# Designing a minibinder against a bacterial GNAT family N-acetyltransferase

The target is a bacterial GNAT family N-acetyltransferase: MKIGGIETFEVTAVLSLLAVNGLPTEGLADHSATTLVARHQSAVVGSAALELYGRAALLRSVAVAAAYRGRGLGQQMTNAALALARQKGVTHVYLLTETAVSFFPKFGFEPVAREAVPADVRGSLEFTQLCPASAVAMALQL

The starting minibinder is: DDDDDDESDEERRERLREDMGAKIRNARLFLEEAAARGDREIMEIILENFEEQFELLRDEYGAFEEMERLFEDFMREVEERYLR

Predicted structure:
């Protein structure tokens, strides 16, 4: 399995991956320059995306196809996204999650009050429209 | 002759064939996951995405007979295995 930047012809496969994982798809194409995919035999089997807001980033769209779960791919995708964030000069990464609150602490993410999230990040589609109020905001300092 | 990264017709058809194969493999992968859960709404979304991508390929590059056959064969597989 290989992880790399998304190609334009793969966007629809990522949209289907997110849909089958119950994740929002809106706004993803606007951030394709910082979207990663995992590939196996040319098929998209995993994703992770960053939205960049200066020195802050929003991590979203972390997904693994069901047949490929349990192999550490979600961890590999997250680590690859954090490495990309460092390359882009990001110092803080934020995310919203309902169901993966126990997954992200292994990377150093900690829950934060939504008010502590920078205004630019709070203006994202994730924070304003796509995630319910019950989703937990988490932050990591790089 | 325009040096705008021209492909030969053969090279273009091979690239499109590979693209179609990858799209079919991806659609099948996600359909199997959605079908295992009985999630027909998600299956419909996956199929709509696949069909839209094929229409774009047909419009932009022109479909040749093999591409149309691959599409038809896959849609038949979907009817038989996932939609009944």

All structures and binding effects described here come from computation rather than measurement.

## 1. Leu29 to Ile and Arg37 to Trp

What happens when the binder's first helix takes Leu29 to Ile and Arg37 to Trp? The mutant ranks far worse than the starting design, which remains the current lead. Originally, Leu29 rests against the target's Ala65 and Tyr68, and Arg37 hydrogen-bonds to the backbone of target Val20. The mutant cannot be placed reliably on the target, so its contacts are unknown and neither substitution can be singled out.

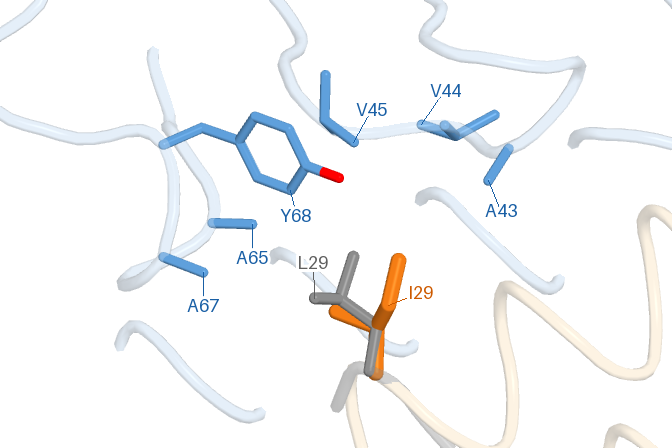
Binder Leu29 to Ile, with the old side chain gray, the new one orange, and target residues including Ala65 and Tyr68 blue. Each close-up shows one of several predicted models, with close polar atoms joined by dashes; some don't hold up in repeat predictions, and the text doesn't count them.

## 2. Arg25 to Asp and Asn49 to Asp

How does the binder respond to a new acid on each helix, Arg25 to Asp and Asn49 to Asp? The predicted effect is strongly negative, and both are dropped. In the current lead, Arg25 hydrogen-bonds to the backbone of target Gln41, while Asn49 touches target Thr12 and hydrogen-bonds to target Ser16. Aspartate's side chain cannot donate hydrogen bonds, which may be why no dependable binding arrangement emerges.

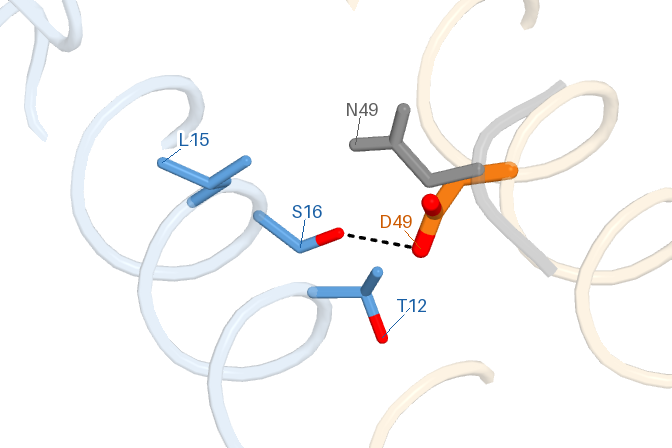
Binder Asn49 to Asp beside target Thr12, Leu15 and Ser16.

## 3. Leu47 to Val

Does shortening Leu47 to Val in the binder's second helix matter? It is predicted to improve binding, and this mutant becomes the current lead. Neither side chain makes lasting contact with the target, so the contacts do not explain the gain.

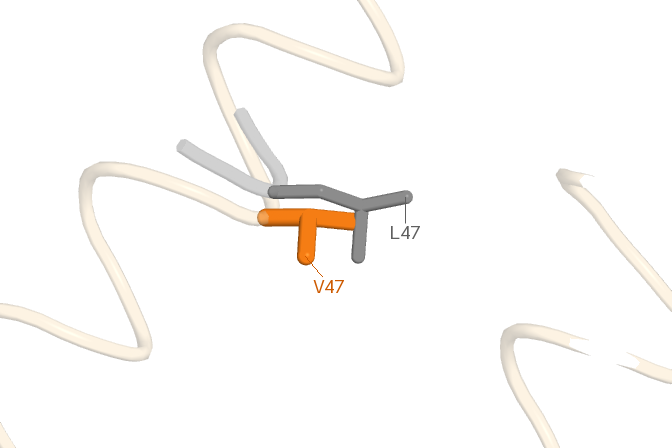
Binder Leu47 to Val, with no target residue close enough to draw.

## 4. Arg25 to Tyr and Asp59 to Glu

What about Arg25 to Tyr in the binder's first helix, with Asp59 to Glu in the second? The pair ranks better, and both are kept. Tyr25 gives up arginine's hydrogen bond to the backbone of target Gln41, instead lying against target Ala43 and hydrogen-bonding to target Tyr68. Binder position 59 stays out of steady contact. The ring's packing is a plausible source of the gain, but neither substitution is tested alone.

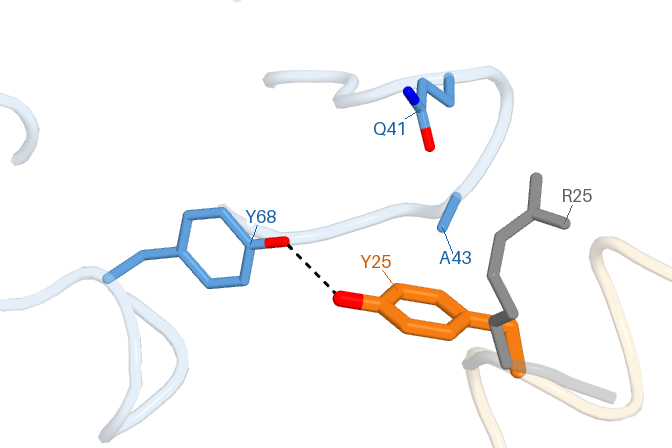
Binder Arg25 to Tyr near target Gln41, Ala43 and Tyr68.

## 5. Leu29 to Phe and Phe30 to Tyr

How do the neighboring substitutions Leu29 to Phe and Phe30 to Tyr fare in the binder's first helix? The mutant is predicted to bind more tightly and becomes the current lead. Where Leu29 meets only target Tyr68, Phe29 also covers the target's Ala43, Val45 and Ala65. Tyr30 keeps phenylalanine's contacts with target Ser16 and Leu17, adds target Val20 and Ala65, and hydrogen-bonds to the backbone of target Val44.

Elsewhere, the binder's Asp19, Ala22 and Lys23 settle against target Phe9. In exchange, binder Ala22 leaves target Ser42, binder Tyr25 loses its hydrogen bond to target Tyr68, and binder Glu33 loses its salt bridge to target Arg69. Broader coverage of nonpolar surface probably outweighs these losses, though the credit belongs to the pair.

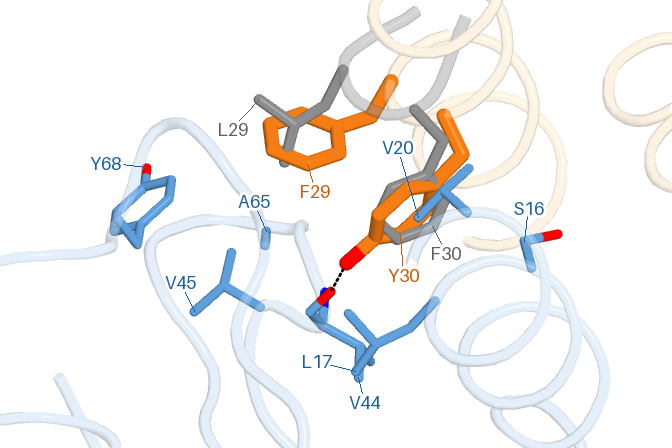
Binder Phe30 to Tyr and Leu29 to Phe among target residues including Leu17, Val20, Val44, Val45 and Tyr68.

## 6. Phe29 to Lys and Ile45 to Arg

What follows from a positive charge on each binder helix, Phe29 to Lys and Ile45 to Arg? They are predicted to impair binding severely and are discarded. The current lead's Phe29 covers the patch around target Val45 and Tyr68, while its Ile45 only grazes target Ala19. The mutant has no reliable placement. A charge probably suits that largely nonpolar patch poorly, although Arg45 may contribute too.

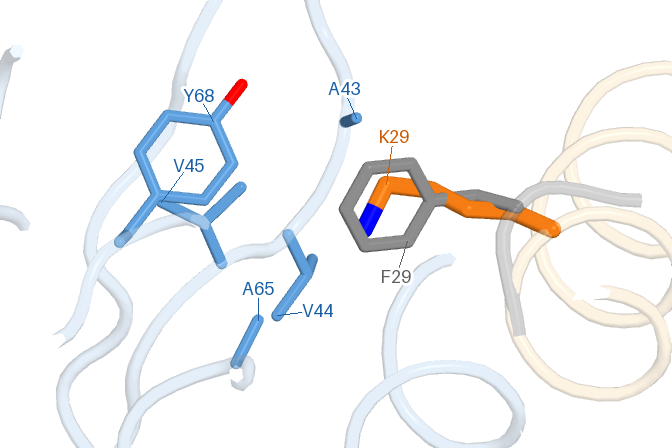
Binder Phe29 to Lys facing target Ala43, Val44, Val45, Ala65 and Tyr68.

## 7. Ile46 to Val

What does Ile46 to Val do in the binder's second helix? It ranks far worse, so isoleucine stays. Ile46 sits against target Ser16, which the shorter valine hardly reaches, and binder Arg37 also stops packing against target Val20. The extra carbon may help seat this part of the binder on the target's helix.

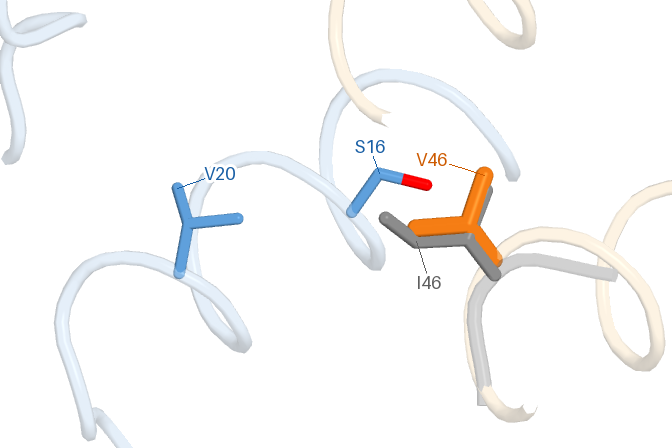
Binder Ile46 to Val near target Ser16 and Val20.

## 8. Tyr30 to Ser and Asn49 to Ile

Where does a binder with Tyr30 to Ser and Asn49 to Ile stand? It is predicted to bind far more weakly, leaving the current lead unchanged. Tyr30 supplies broad packing and the hydrogen bond to target Val44, whereas Asn49 now only brushes target Thr12 and Leu15. No trustworthy complex emerges for the mutant. Losing the ring seems the likelier cause, as serine cannot fill its space, but the two effects are not separated.

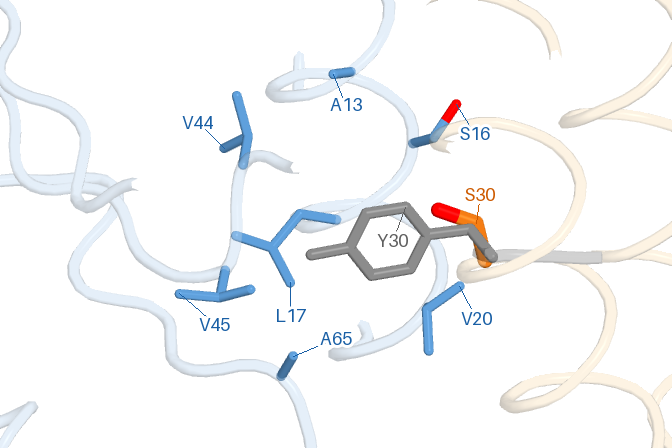
Binder Tyr30 to Ser amid target residues including Ser16, Leu17, Val20 and Val44.

## 9. Lys23 to Leu

How does Lys23 to Leu, in the binder's first helix, compare with the current lead? Its predicted effect is negative, and lysine is retained. Lys23 lies against target Phe9, while leucine loses that contact and only skims target Thr12. Lysine's long, flexible chain may reach the ring where a shorter, branched one cannot, despite leucine's greater hydrophobicity.

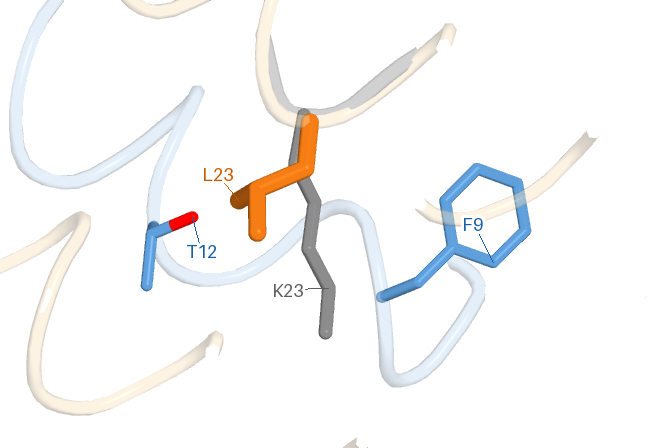
Binder Lys23 to Leu beside target Phe9 and Thr12.

## 10. Glu60 to Asp

Does Glu60 to Asp in the binder's second helix make a difference? It is predicted to be harmless, ranking about the same, and is not adopted. The charge is preserved, and neither acid steadily touches the target.

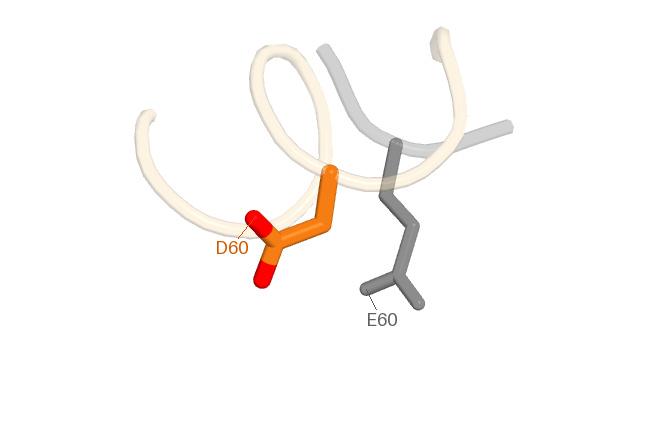
Binder Glu60 to Asp, with no target residue near enough to show.

## 11. Tyr30 to Ile

What is the effect of the binder's Tyr30 to Ile on its own? The substitution is predicted to be very harmful, and tyrosine stays. The mutant cannot be positioned with confidence. Isoleucine is hydrophobic, but it probably cannot span the target's Ser16, Leu17, Val20 and Ala65 as the ring does, and its side chain offers no hydrogen bond to the backbone of target Val44.

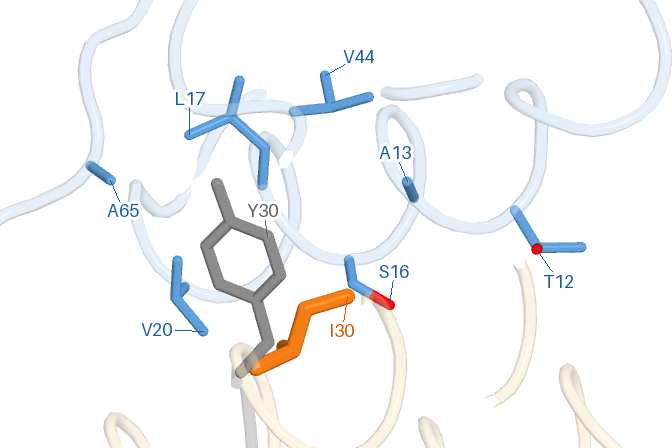
Binder Tyr30 to Ile, laid onto the earlier design's pose, near target Ser16, Leu17, Val20, Val44 and Ala65.

## 12. Tyr25 to His and Glu33 to Ile

What if the binder's first helix carries Tyr25 to His and Glu33 to Ile? This mutant ranks far worse and is set aside. His25 keeps tyrosine's contacts with target Ser42 and Ala43 and adds a hydrogen bond to the backbone of target Gln41. Ile33, however, loses glutamate's hold on target Val20 and Ala66. Packing also disappears between binder Tyr30 and target Ala65, and between binder Arg37 and target Val20. These losses point toward position 33 without isolating it.

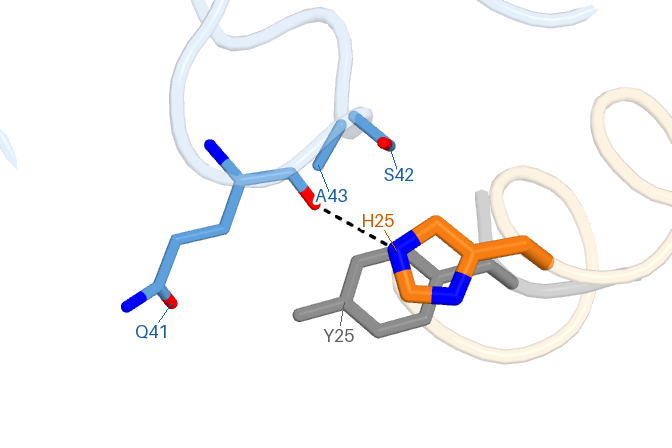
Binder Tyr25 to His alongside target Gln41, Ser42 and Ala43.

## 13. Asn49 to Tyr

How does the binder's second helix take Asn49 to Tyr? The predicted effect is positive, making this mutant the current lead. Asparagine scarcely reaches the target's Thr12 and Leu15, whereas tyrosine rests against them and against target Ser16. The larger ring appears to fill a gap along the target's helix.

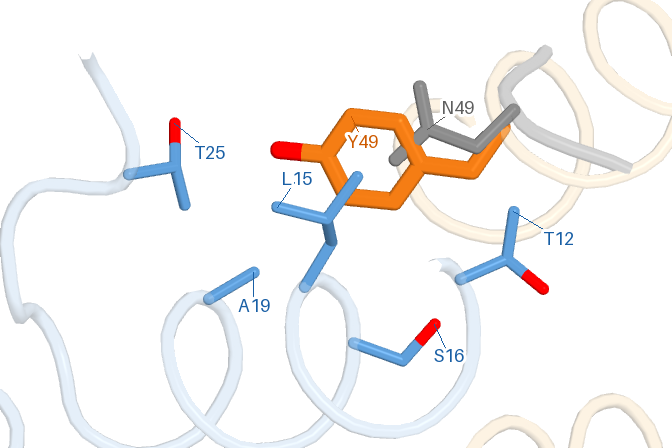
Binder Asn49 to Tyr with target Thr12, Leu15, Ser16, Ala19 and Thr25.

## 14. Arg37 to Gln

What comes of Arg37 to Gln in the binder's first helix? Binding is predicted to be much weaker, so arginine remains. Arg37 leans on target Val20 and hydrogen-bonds to its backbone, while glutamine makes no persistent contact. Glutamine can also donate hydrogen bonds, so arginine's length or charge is probably what matters.

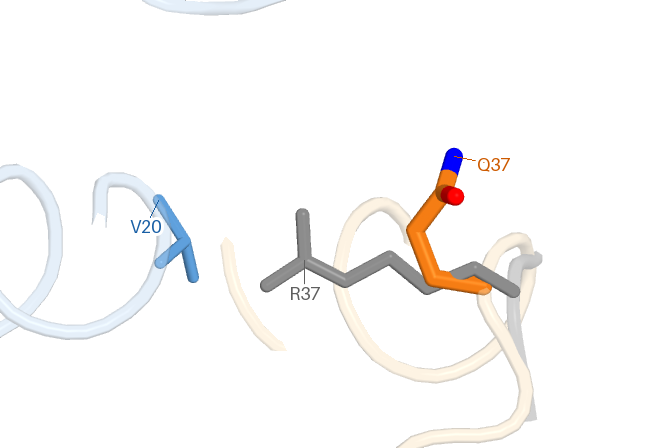
Binder Arg37 to Gln next to target Val20.

## 15. Tyr30 to Ile and Tyr49 to Trp

How does the binder fare when Tyr30 to Ile is combined with Tyr49 to Trp? It ranks far worse, and neither is kept. No reliable complex shows what becomes of the tyrosines' contacts along the target's helix. Because Ile30 alone has a similarly large predicted cost in mutant 11, it could account for this result, leaving tryptophan's effect unknown.

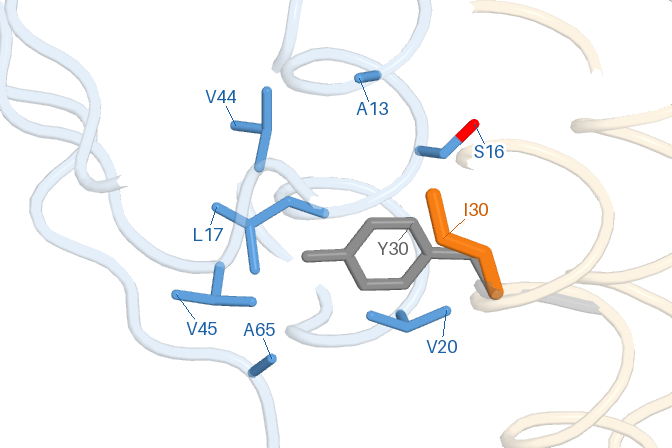
Binder Tyr30 to Ile, overlaid on the earlier design's pose, among target residues including Leu17, Val20 and Val44.

## 16. Ile42 to Val

Does Ile42 to Val in the binder's second helix change the prediction? The mutant ranks about the same, and the current lead stands. Either side chain nestles against target Ala19 and Val20. Preserved contact may explain why this trim is tolerated here but costly at binder position 46.

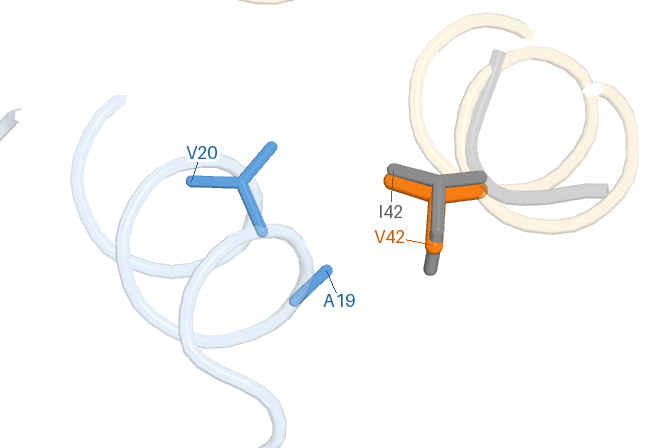
Binder Ile42 to Val beside target Ala19 and Val20.

## 17. Asp3 to Glu

What about Asp3 to Glu in the binder's opening loop? The predicted effect is roughly neutral, and aspartate stays. That fits an exchange of similar acids, neither of which has a lasting partner on the target.

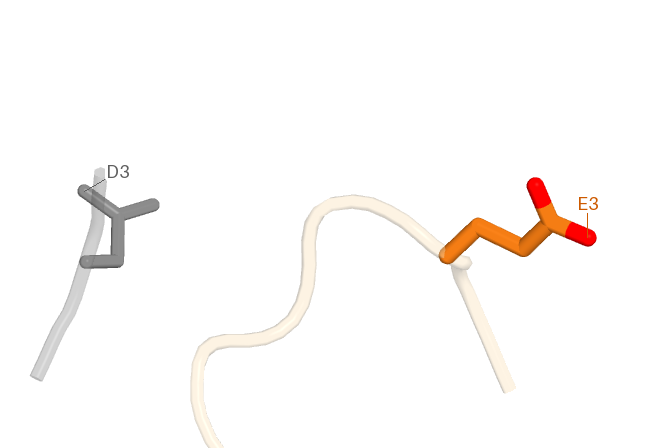
Binder Asp3 to Glu, with the old binder laid onto the new pose and no target residue close enough to draw.

## 18. Asp19 to Glu and Gln53 to Arg

How do Asp19 to Glu in the binder's first helix and Gln53 to Arg in its second work together? They are predicted to be harmless but bring no clear gain, and are not carried forward. Glu19 keeps the contact with target Phe9, and Arg53 extends from target Thr12 to include target Val11. Binder Asn26 gains packing against target Val44, while binder Tyr49 gains a hydrogen bond to target Thr25 but leaves target Ser16. These changes may offset one another.

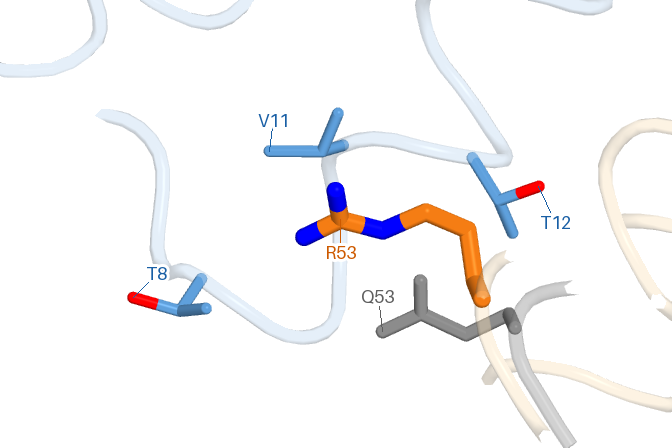
Binder Gln53 to Arg near target Thr8, Val11 and Thr12.

## What the predictions favor

The best design overall is mutant 13: DDDDDDESDEERRERLREDMGAKIYNARFYLEEAAARGDREIMEIIVEYFEEQFELLREEYGAFEEMERLFEDFMREVEERYLR

It carries Arg25 to Tyr, Leu29 to Phe, Phe30 to Tyr, Leu47 to Val, Asn49 to Tyr and Asp59 to Glu. It ranks far better than the start, with a confidently predicted interface.

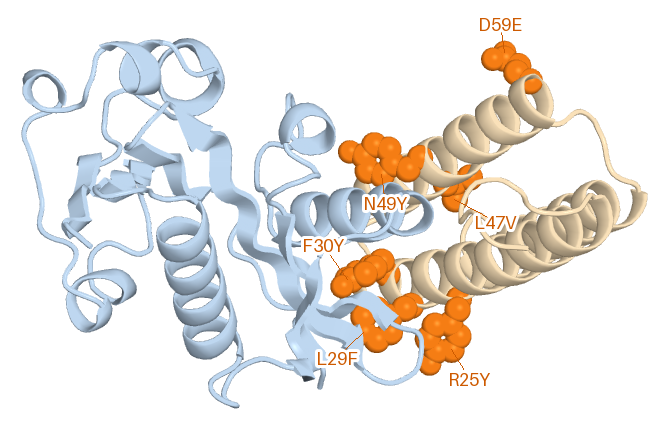
The final complex, with the target pale blue, the binder pale orange, and side chains that differ from the start as orange spheres.

The predictions favor two helices that lay aromatic rings on the target's small and nonpolar residues. On the binder's first helix, Tyr25 covers target Ser42 and Ala43, Phe29 covers the patch around target Val45 and Tyr68, and Tyr30 fits against target Leu17 and Val20. On the second, Tyr49 lies along target Thr12, Leu15 and Ser16, flanked by Gln53 on target Thr12 and Ile46 on target Ser16. Binder position 42 accepts isoleucine or valine.

Hydrogen bonds to the target's backbone accompany this packing: binder Asn26 bonds to target Ser42 and Val44, binder Tyr30 to target Val44, binder Glu33 to target Ala66, and binder Arg37 to target Val20. The binder's Asp19, Ala22 and long-chained Lys23 gather at target Phe9.

Single substitutions in the binder argue strongly against isoleucine at 30, glutamine at 37 and valine at 46, and less strongly against leucine at 23. Aspartate at 25 and 49, lysine at 29, arginine at 45 and isoleucine at 33 are also suspect, though seen only in pairs. Overall, the predictions favor side chains with the shape and reach to meet this surface, and hydrophobicity alone does not appear to be enough.